# Side-chain changes in a nanobody against a Pseudomonas DUF1120 protein

The target was a DUF1120 domain-containing protein from Pseudomonas.

Target sequence: MKKTIRIAALAAMLLPVSAMAESVDLNVIGTIIPTACIPAFAGGGTVDLRKISAATLNQTTQTILAGRDVSLTINCDAVAQVEVSVRDNREATKLPGISDGTGQTDPALFFGLGDINGTRIGGFALRHGTPETDGTGRALLTRASFLSPWQVPTSTLVRNAPDLYSWGISAATGPIGARHHAFPMHLLPIIGPSNALPIANEIPLDGSVTFDIFYI

Starting nanobody, numbered sequentially along the chain: QVQLVESGGGLVQAGGSLRLSCAASGRTLSDLVVGWYRQAPGKQRELVAAILPSGFPAYGDFVKGRFTISRGNAKNTVYLQMNSLSVEDTAVYYCAATDRPPANRRWLLPEGYDYWGQGTQVTVSS

Computed backbone of the complex, before any changes:
């Protein structure tokens, strides 16, 4: 065979001398994204009222139960102005005529707590606290729509959507920008008269609201 | 690609009602911001109503409680119920949709929408 020495010649031709690269690419990639905020509740967004003895309920009038503190936090990756609205996911279950005990009865100030076979159990209110931005207390501001001017709330209770809430120094200067926003609230459960409820059996409470967040 | 088709327009007397429908193909409308816009001759398009994926509704100030936006999710459709119509409501009504994040509120403006229907004429006679 004429090419028995092919191993040495082929190895020399295949050596790295031909594999010496003269250029190489460097790729620079990434994505520029808009400002984003992450809303959350302490405790994961569930308020468990646990077991409520039917014996503690008023028979002929509503019963206002012990409240629970909740706080919405909104954490942004840059300074942002935000506004929020609270939408009732159980609106059809809201018991007519409930009150927060201070004479406020406007249905827009209350949220549903579920029903049993069409019997509405009650409702709850959200009493607003003092908002904070980056640890500083702010005035709570409200408006009826995205096109309305900001104003100071006329009720201590959070109104249902489409009303909007924000916070700042004053209604005149409007919402303040921040990286960290907190909106503390006090949830106030209200149960209808027990003589109208099927209290011989367990009655599950089923309230649900959605906080919709918007950037200004 | 999303295709939007409006229906339900027509001639109605002042004080009357119409129900507009926006049907979609190519995407599920419940995942989108869906808006109704109107344009009268010589005017800019203006927001009539929008519904967010969360179910949040928004309305133009001129609506004043007369109109209601809703979803018919089983039919992949968004409705605009228009009551107490007046001659000032005469316009071409457009359905629009976007999958852009609703929190940035770009859906308040026509340029915030990626998909548009052909429009349906609403004419309110006195």

Every structure and binding outcome here was a computational prediction, not a measurement.

## 1. S54W and L108D

The nanobody's Ser54, in CDR2, hydrogen-bonded to target Arg87 and Asp212, while Leu108, in CDR3, rested against target Phe146. Grafting S54W and L108D onto the starting baseline greatly loosened its predicted grip. No reliable binding pose emerged. Tryptophan may have crowded a polar site, and aspartate put a charge beside an aromatic ring, but their effects could not be separated.

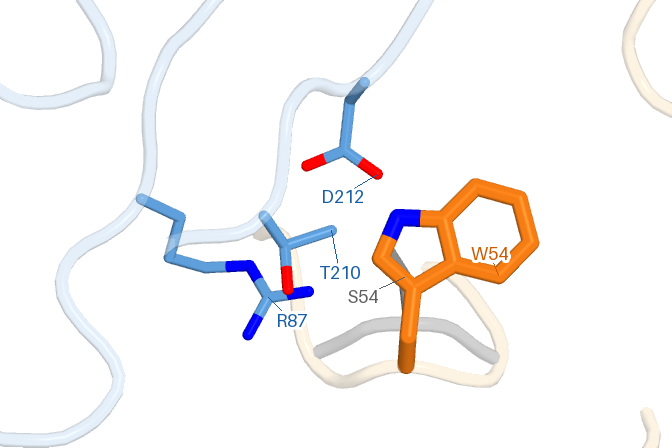
S54W overlaid on the baseline pose, with the old side chain gray, the new one orange and target Arg87, Thr210 and Asp212 blue. Throughout, dashed lines are the polar contacts of just the one model drawn; the description keeps to bonds found in a majority of the models.

## 2. S54R

S54R alone replaced the serine that bonded to target Arg87 and Asp212. Against the baseline, this candidate was at a disadvantage in predicted binding. Its placement was uncertain. Arginine could in principle pair with Asp212, but its length and repulsion from Arg87 probably outweighed that.

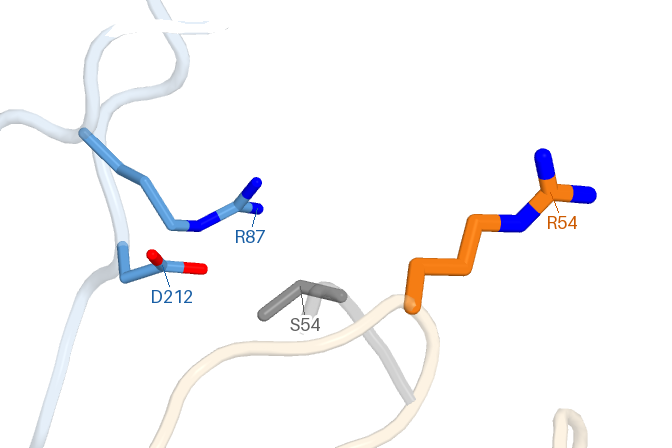
S54R overlaid on the baseline pose beside target Arg87 and Asp212.

## 3. A103M and W107D

In CDR3, Ala103 lay against target Tyr215, their backbones hydrogen-bonded, and Trp107 contacted target Phe146 and Phe214. Predicted affinity for the A103M/W107D candidate went down sharply. It had no dependable pose. Trading an aromatic contact for a carboxylate seemed costly, though the longer methionine may also have contributed.

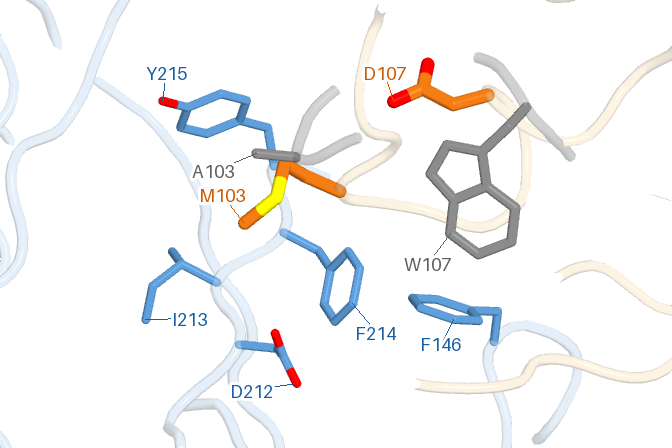
A103M and W107D overlaid on the baseline pose near target Phe146, Phe214 and Tyr215.

## 4. S54W and R105Y

This candidate paired S54W, at the Arg87/Asp212 site, with R105Y in CDR3. The nanobody's Arg105 formed a salt bridge with target Glu83, bonded to the backbone of Tyr215 and touched Phe146, Phe214, Tyr215 and Ile216, all near the target's positive Arg143.

With both changes, affinity was expected to decrease steeply. The complex could not be modelled with confidence. Tyrosine could not supply the salt bridge, but bulk at position 54 was also a plausible cause.

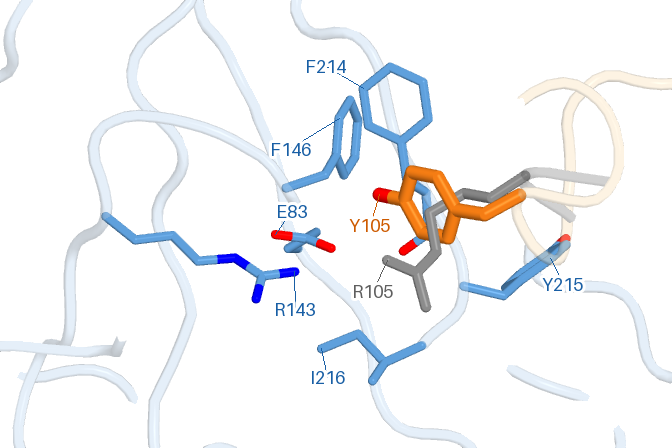
R105Y overlaid on the baseline pose among target Glu83, Arg143, Phe146 and Tyr215.

## 5. R105K

R105K swapped the arginine beside target Glu83 and Arg143 for a shorter residue of the same charge. Compared with the baseline, the candidate was predicted to bind tighter, and it became the new baseline.

Lys105 kept the salt bridge, the bond to the Tyr215 backbone and the contacts with Phe146 and Phe214. It stopped packing against Tyr215 and Ile216, while the nanobody's Asn104 settled against Tyr215. The smaller charged group may have fitted this site more easily, although Arg143 remained close.

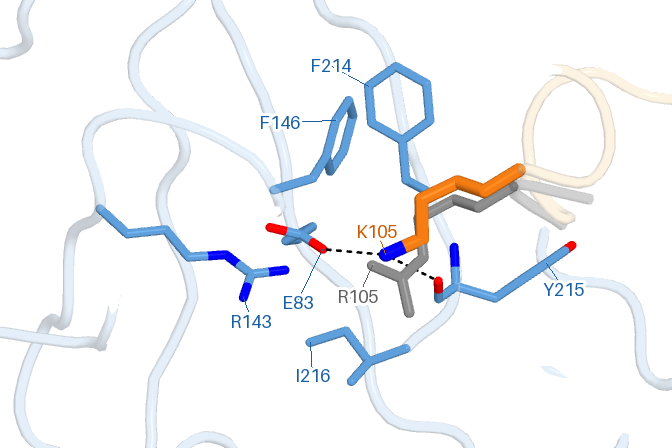
R105K with target Glu83, Arg143, Phe146, Phe214 and Tyr215.

## 6. S54I and G55Y

The nanobody's Ser54 now bonded to target Asp212 and, through its backbone, to Arg87, which neighbouring Gly55 only grazed. Adding S54I and G55Y to the baseline loosened its modelled grip considerably. No convincing pose was found. Either bulky side chain could have kept CDR2 from seating, and isoleucine also lacked serine's hydroxyl.

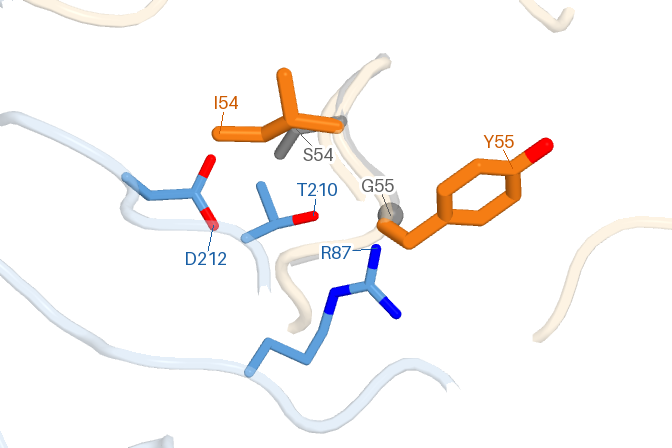
S54I and G55Y overlaid on the baseline pose near target Arg87, Thr210 and Asp212.

## 7. K105V

K105V replaced the lysine that reached target Glu83, Phe146, Phe214 and the Tyr215 backbone. In predicted binding, the advantage went to the baseline by a wide margin. The candidate's contacts could not be assigned reliably. Short, uncharged valine probably lacked both the reach and the polar tip that lysine and arginine offered.

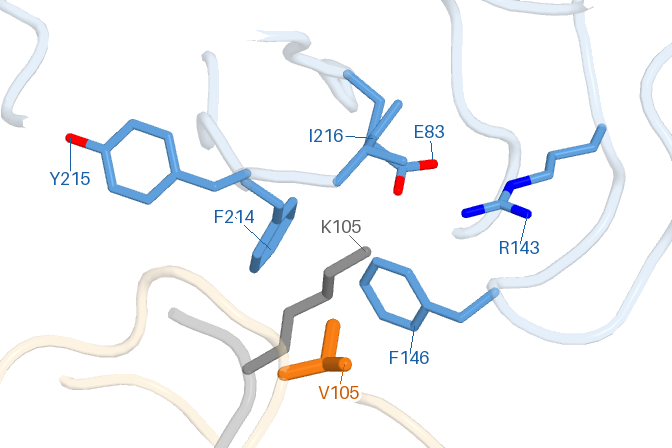
K105V overlaid on the baseline pose near target Glu83, Phe146, Phe214 and Tyr215.

## 8. P57D

P57D changed a CDR2 proline that only brushed target Arg87. Predicted affinity went up, and the change was carried forward.

Asp57 made no consistent contact with the target, and the nanobody's Phe56 lost its contact with target Ala161, so the contacts did not explain the gain. Altered backbone freedom or longer-range attraction to Arg87 remained possibilities.

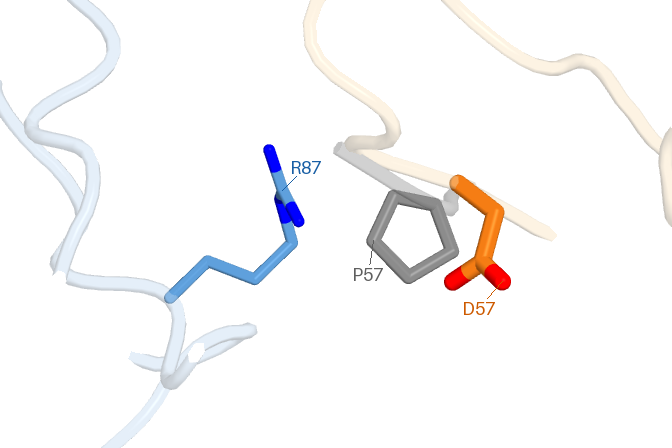
P57D with target Arg87.

## 9. F56Y and K105R

F56Y added a hydroxyl to the CDR2 ring lying against target Ser85, Phe146, Asp212 and Phe214, while K105R restored arginine opposite target Glu83. With this pair, affinity was expected to decrease.

Tyr56 gained contacts with target Ala161 and Pro162, including a hydrogen bond to the Pro162 backbone, but left Asp212. Arg105 made the same contacts as lysine, and Leu108 closed onto target Phe146. Because lysine had already outranked arginine, the reversal might have explained the loss, leaving tyrosine's own effect unknown.

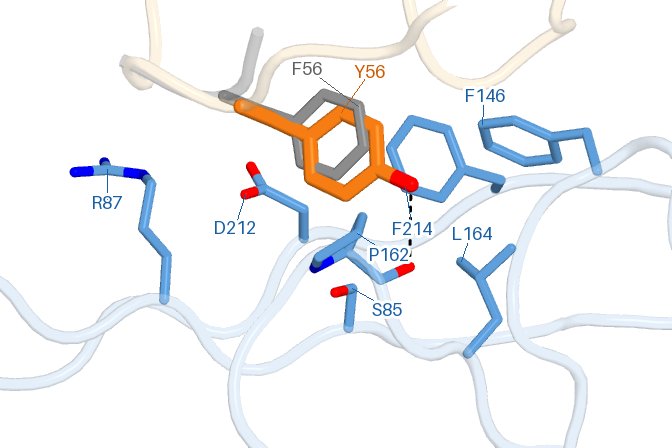
F56Y with target Ser85, Phe146, Pro162 and Phe214.

## 10. L108F

L108F enlarged a CDR3 leucine that only skimmed target Phe146 in the baseline. Of the two designs, the candidate was predicted to bind more weakly. Phe108 did pack against Phe146, so the contacts offered no clear reason. Accommodating the ring may have cost more than that packing returned.

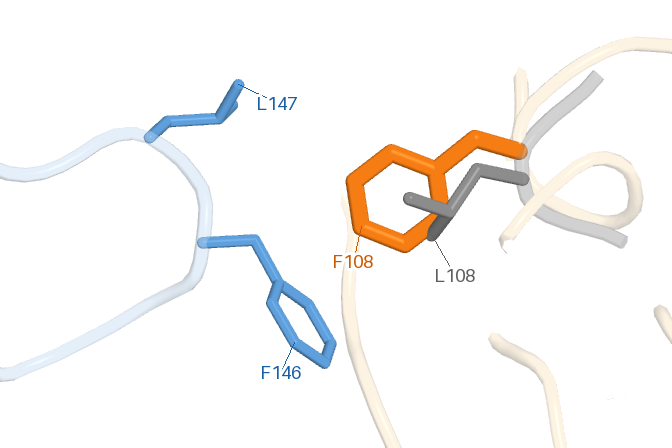
L108F with target Phe146 and Leu147.

## 11. L52I and N104T

Leu52 in CDR2 touched target Phe214, and Asn104 in CDR3 touched target Tyr215. Grafting L52I and N104T onto the baseline improved its predicted grip, and both were kept.

Each new residue retained its partner. Elsewhere, Phe56 regained target Ala161 and left Asp212, and Leu108 packed against target Phe146. The beta-branched side chains may have steadied the loops, but neither change could be credited alone.

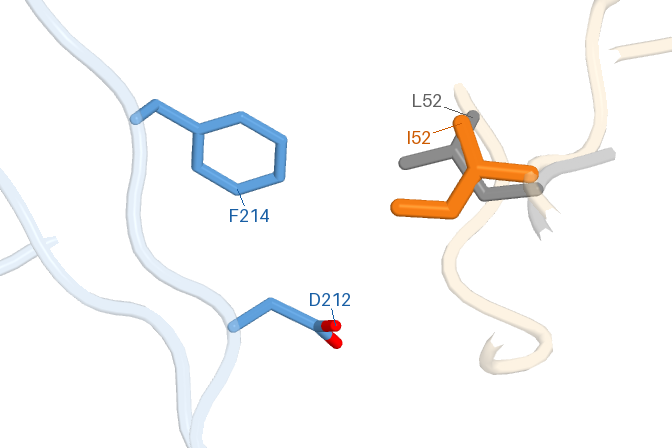
L52I with target Asp212 and Phe214.

## 12. F56L

F56L removed the ring that spanned target Ser85, Phe146, Ala161 and Phe214. The predicted advantage lay heavily with the baseline. Leu56 reached only Phe214, and the nanobody's Thr104 lost contact with target Tyr215. Hydrophobicity alone was apparently insufficient, as the site seemed to need a broad, flat ring.

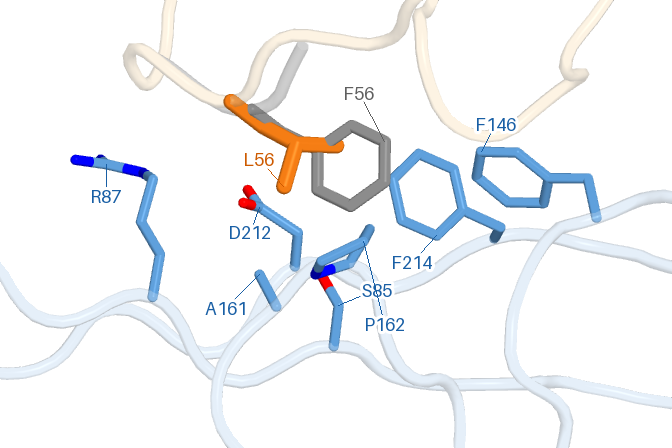
F56L with target Ser85, Phe146, Ala161 and Phe214.

## 13. A103G

A103G took the methyl group from the alanine that touched target Tyr215 and paired with its backbone. Predicted affinity fell a long way. No trustworthy pose remained. Glycine could still form a backbone hydrogen bond in principle, so lost packing and a floppier CDR3 were the likelier causes.

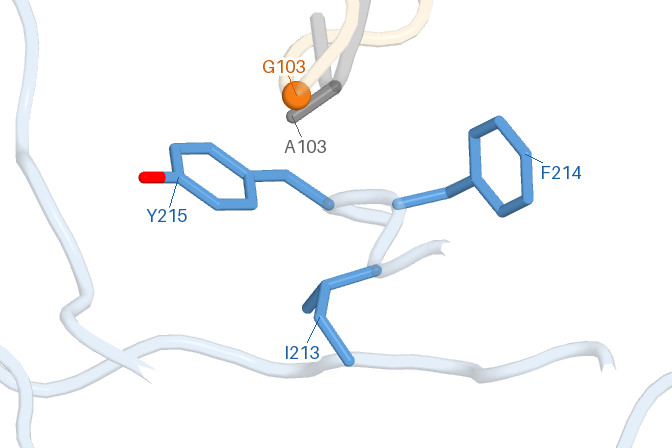
A103G with target Ile213, Phe214 and Tyr215.

## 14. G55L

G55L placed a side chain on the CDR2 glycine that lightly touched target Arg87. With leucine there, affinity was expected to drop substantially. As with the candidate carrying G55Y, the binding pose was unresolved. The loop may have needed backbone angles that favor glycine, or simply had no room for a large side chain.

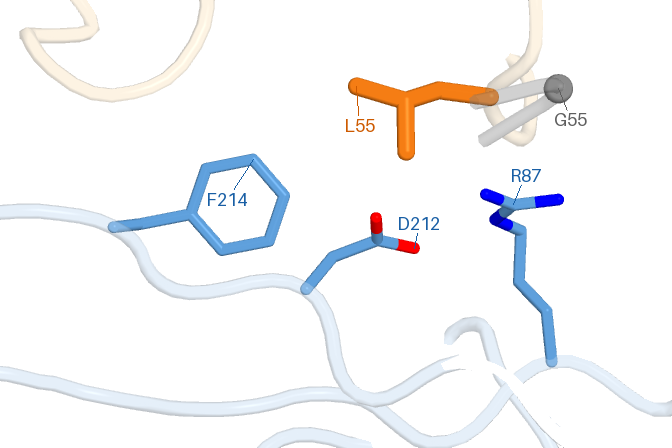
G55L with target Arg87, Asp212 and Phe214.

## 15. A103Y

A103Y put a large ring on the CDR3 residue paired with target Tyr215. Set against the baseline, this candidate was predicted to bind far more weakly.

Tyr103 kept both the backbone bond and the packing, though neighbouring Thr104 lost contact with Tyr215. That difference hardly explained so large a drop. Together with the glycine and methionine candidates, it suggested a narrow size tolerance centred on alanine.

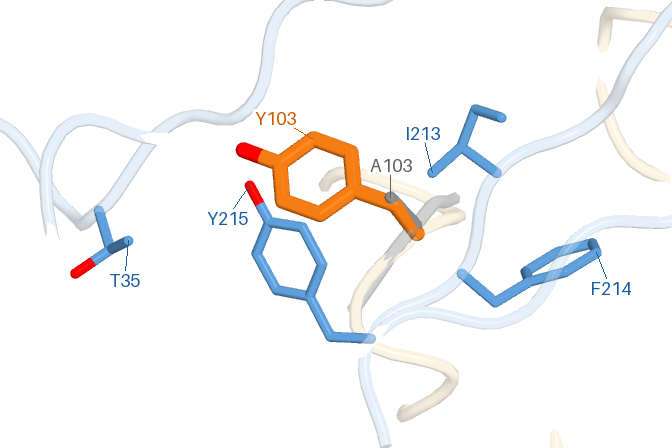
A103Y with target Thr35, Ile213, Phe214 and Tyr215.

## 16. I52L and S54G

I52L restored leucine beside target Phe214, and S54G trimmed the serine bonded to target Arg87 and Asp212. Putting both onto the baseline loosened its predicted grip.

Leu52 still touched Phe214, and Gly54 kept the backbone bond to Arg87 but lost the bond to Asp212. Phe56 exchanged target Ala161 for Arg87 and Asp212, and Thr104 left target Tyr215. The missing hydroxyl was a plausible cause, though the reversal at position 52 may have shared the blame.

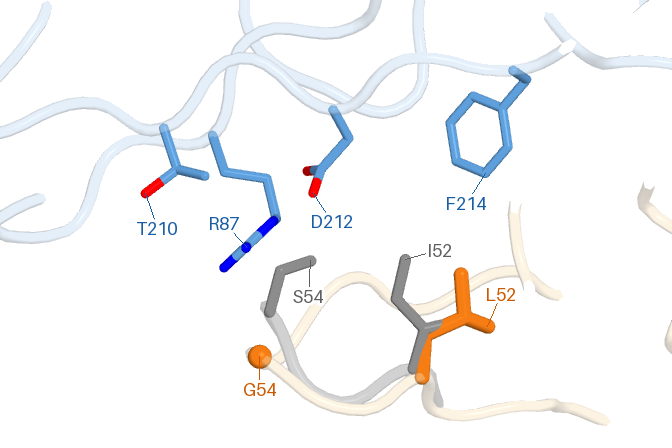
S54G and I52L with target Arg87, Thr210, Asp212 and Phe214.

## What the predictions favored

The best design overall was candidate 11, carrying L52I, P57D, N104T and R105K. Its predicted binding was far better than the starting nanobody's, and its interface was modelled with moderate confidence.

Final sequence: QVQLVESGGGLVQAGGSLRLSCAASGRTLSDLVVGWYRQAPGKQRELVAAIIPSGFDAYGDFVKGRFTISRGNAKNTVYLQMNSLSVEDTAVYYCAATDRPPATKRWLLPEGYDYWGQGTQVTVSS

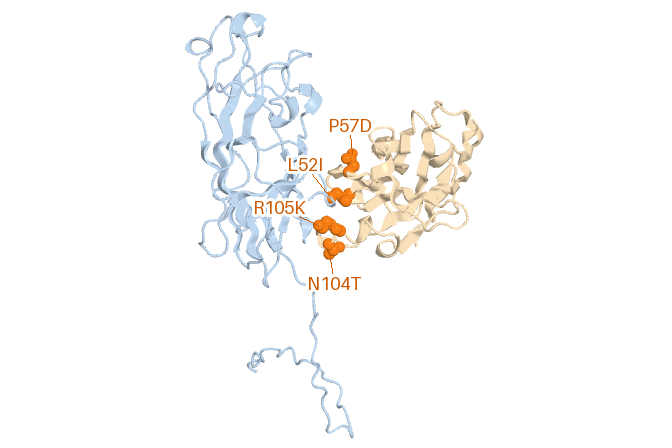
The final complex, with the target pale blue, the nanobody pale orange and the side chains that differ from the start as orange spheres.

The predictions favored a hydrophobic cover over target Phe146 and Phe214, supplied by the nanobody's Ile52, Phe56, Trp107 and Leu108. The case for an aromatic ring was clearest at position 56, since Trp107 was only changed alongside another residue.

Around that patch, they favored closely fitted contacts. In CDR2, that meant a small serine at 54 for target Arg87 and Asp212, glycine at 55, and aspartate over proline at 57. In CDR3, it meant alanine at 103 against target Tyr215, with Thr104 alongside, and lysine at 105 to reach target Glu83.

The changes to avoid, by these predictions, were bulk at nanobody positions 54 and 55, shrinking or enlarging Ala103, an aliphatic replacement for Phe56, phenylalanine at 108 and an uncharged residue at 105.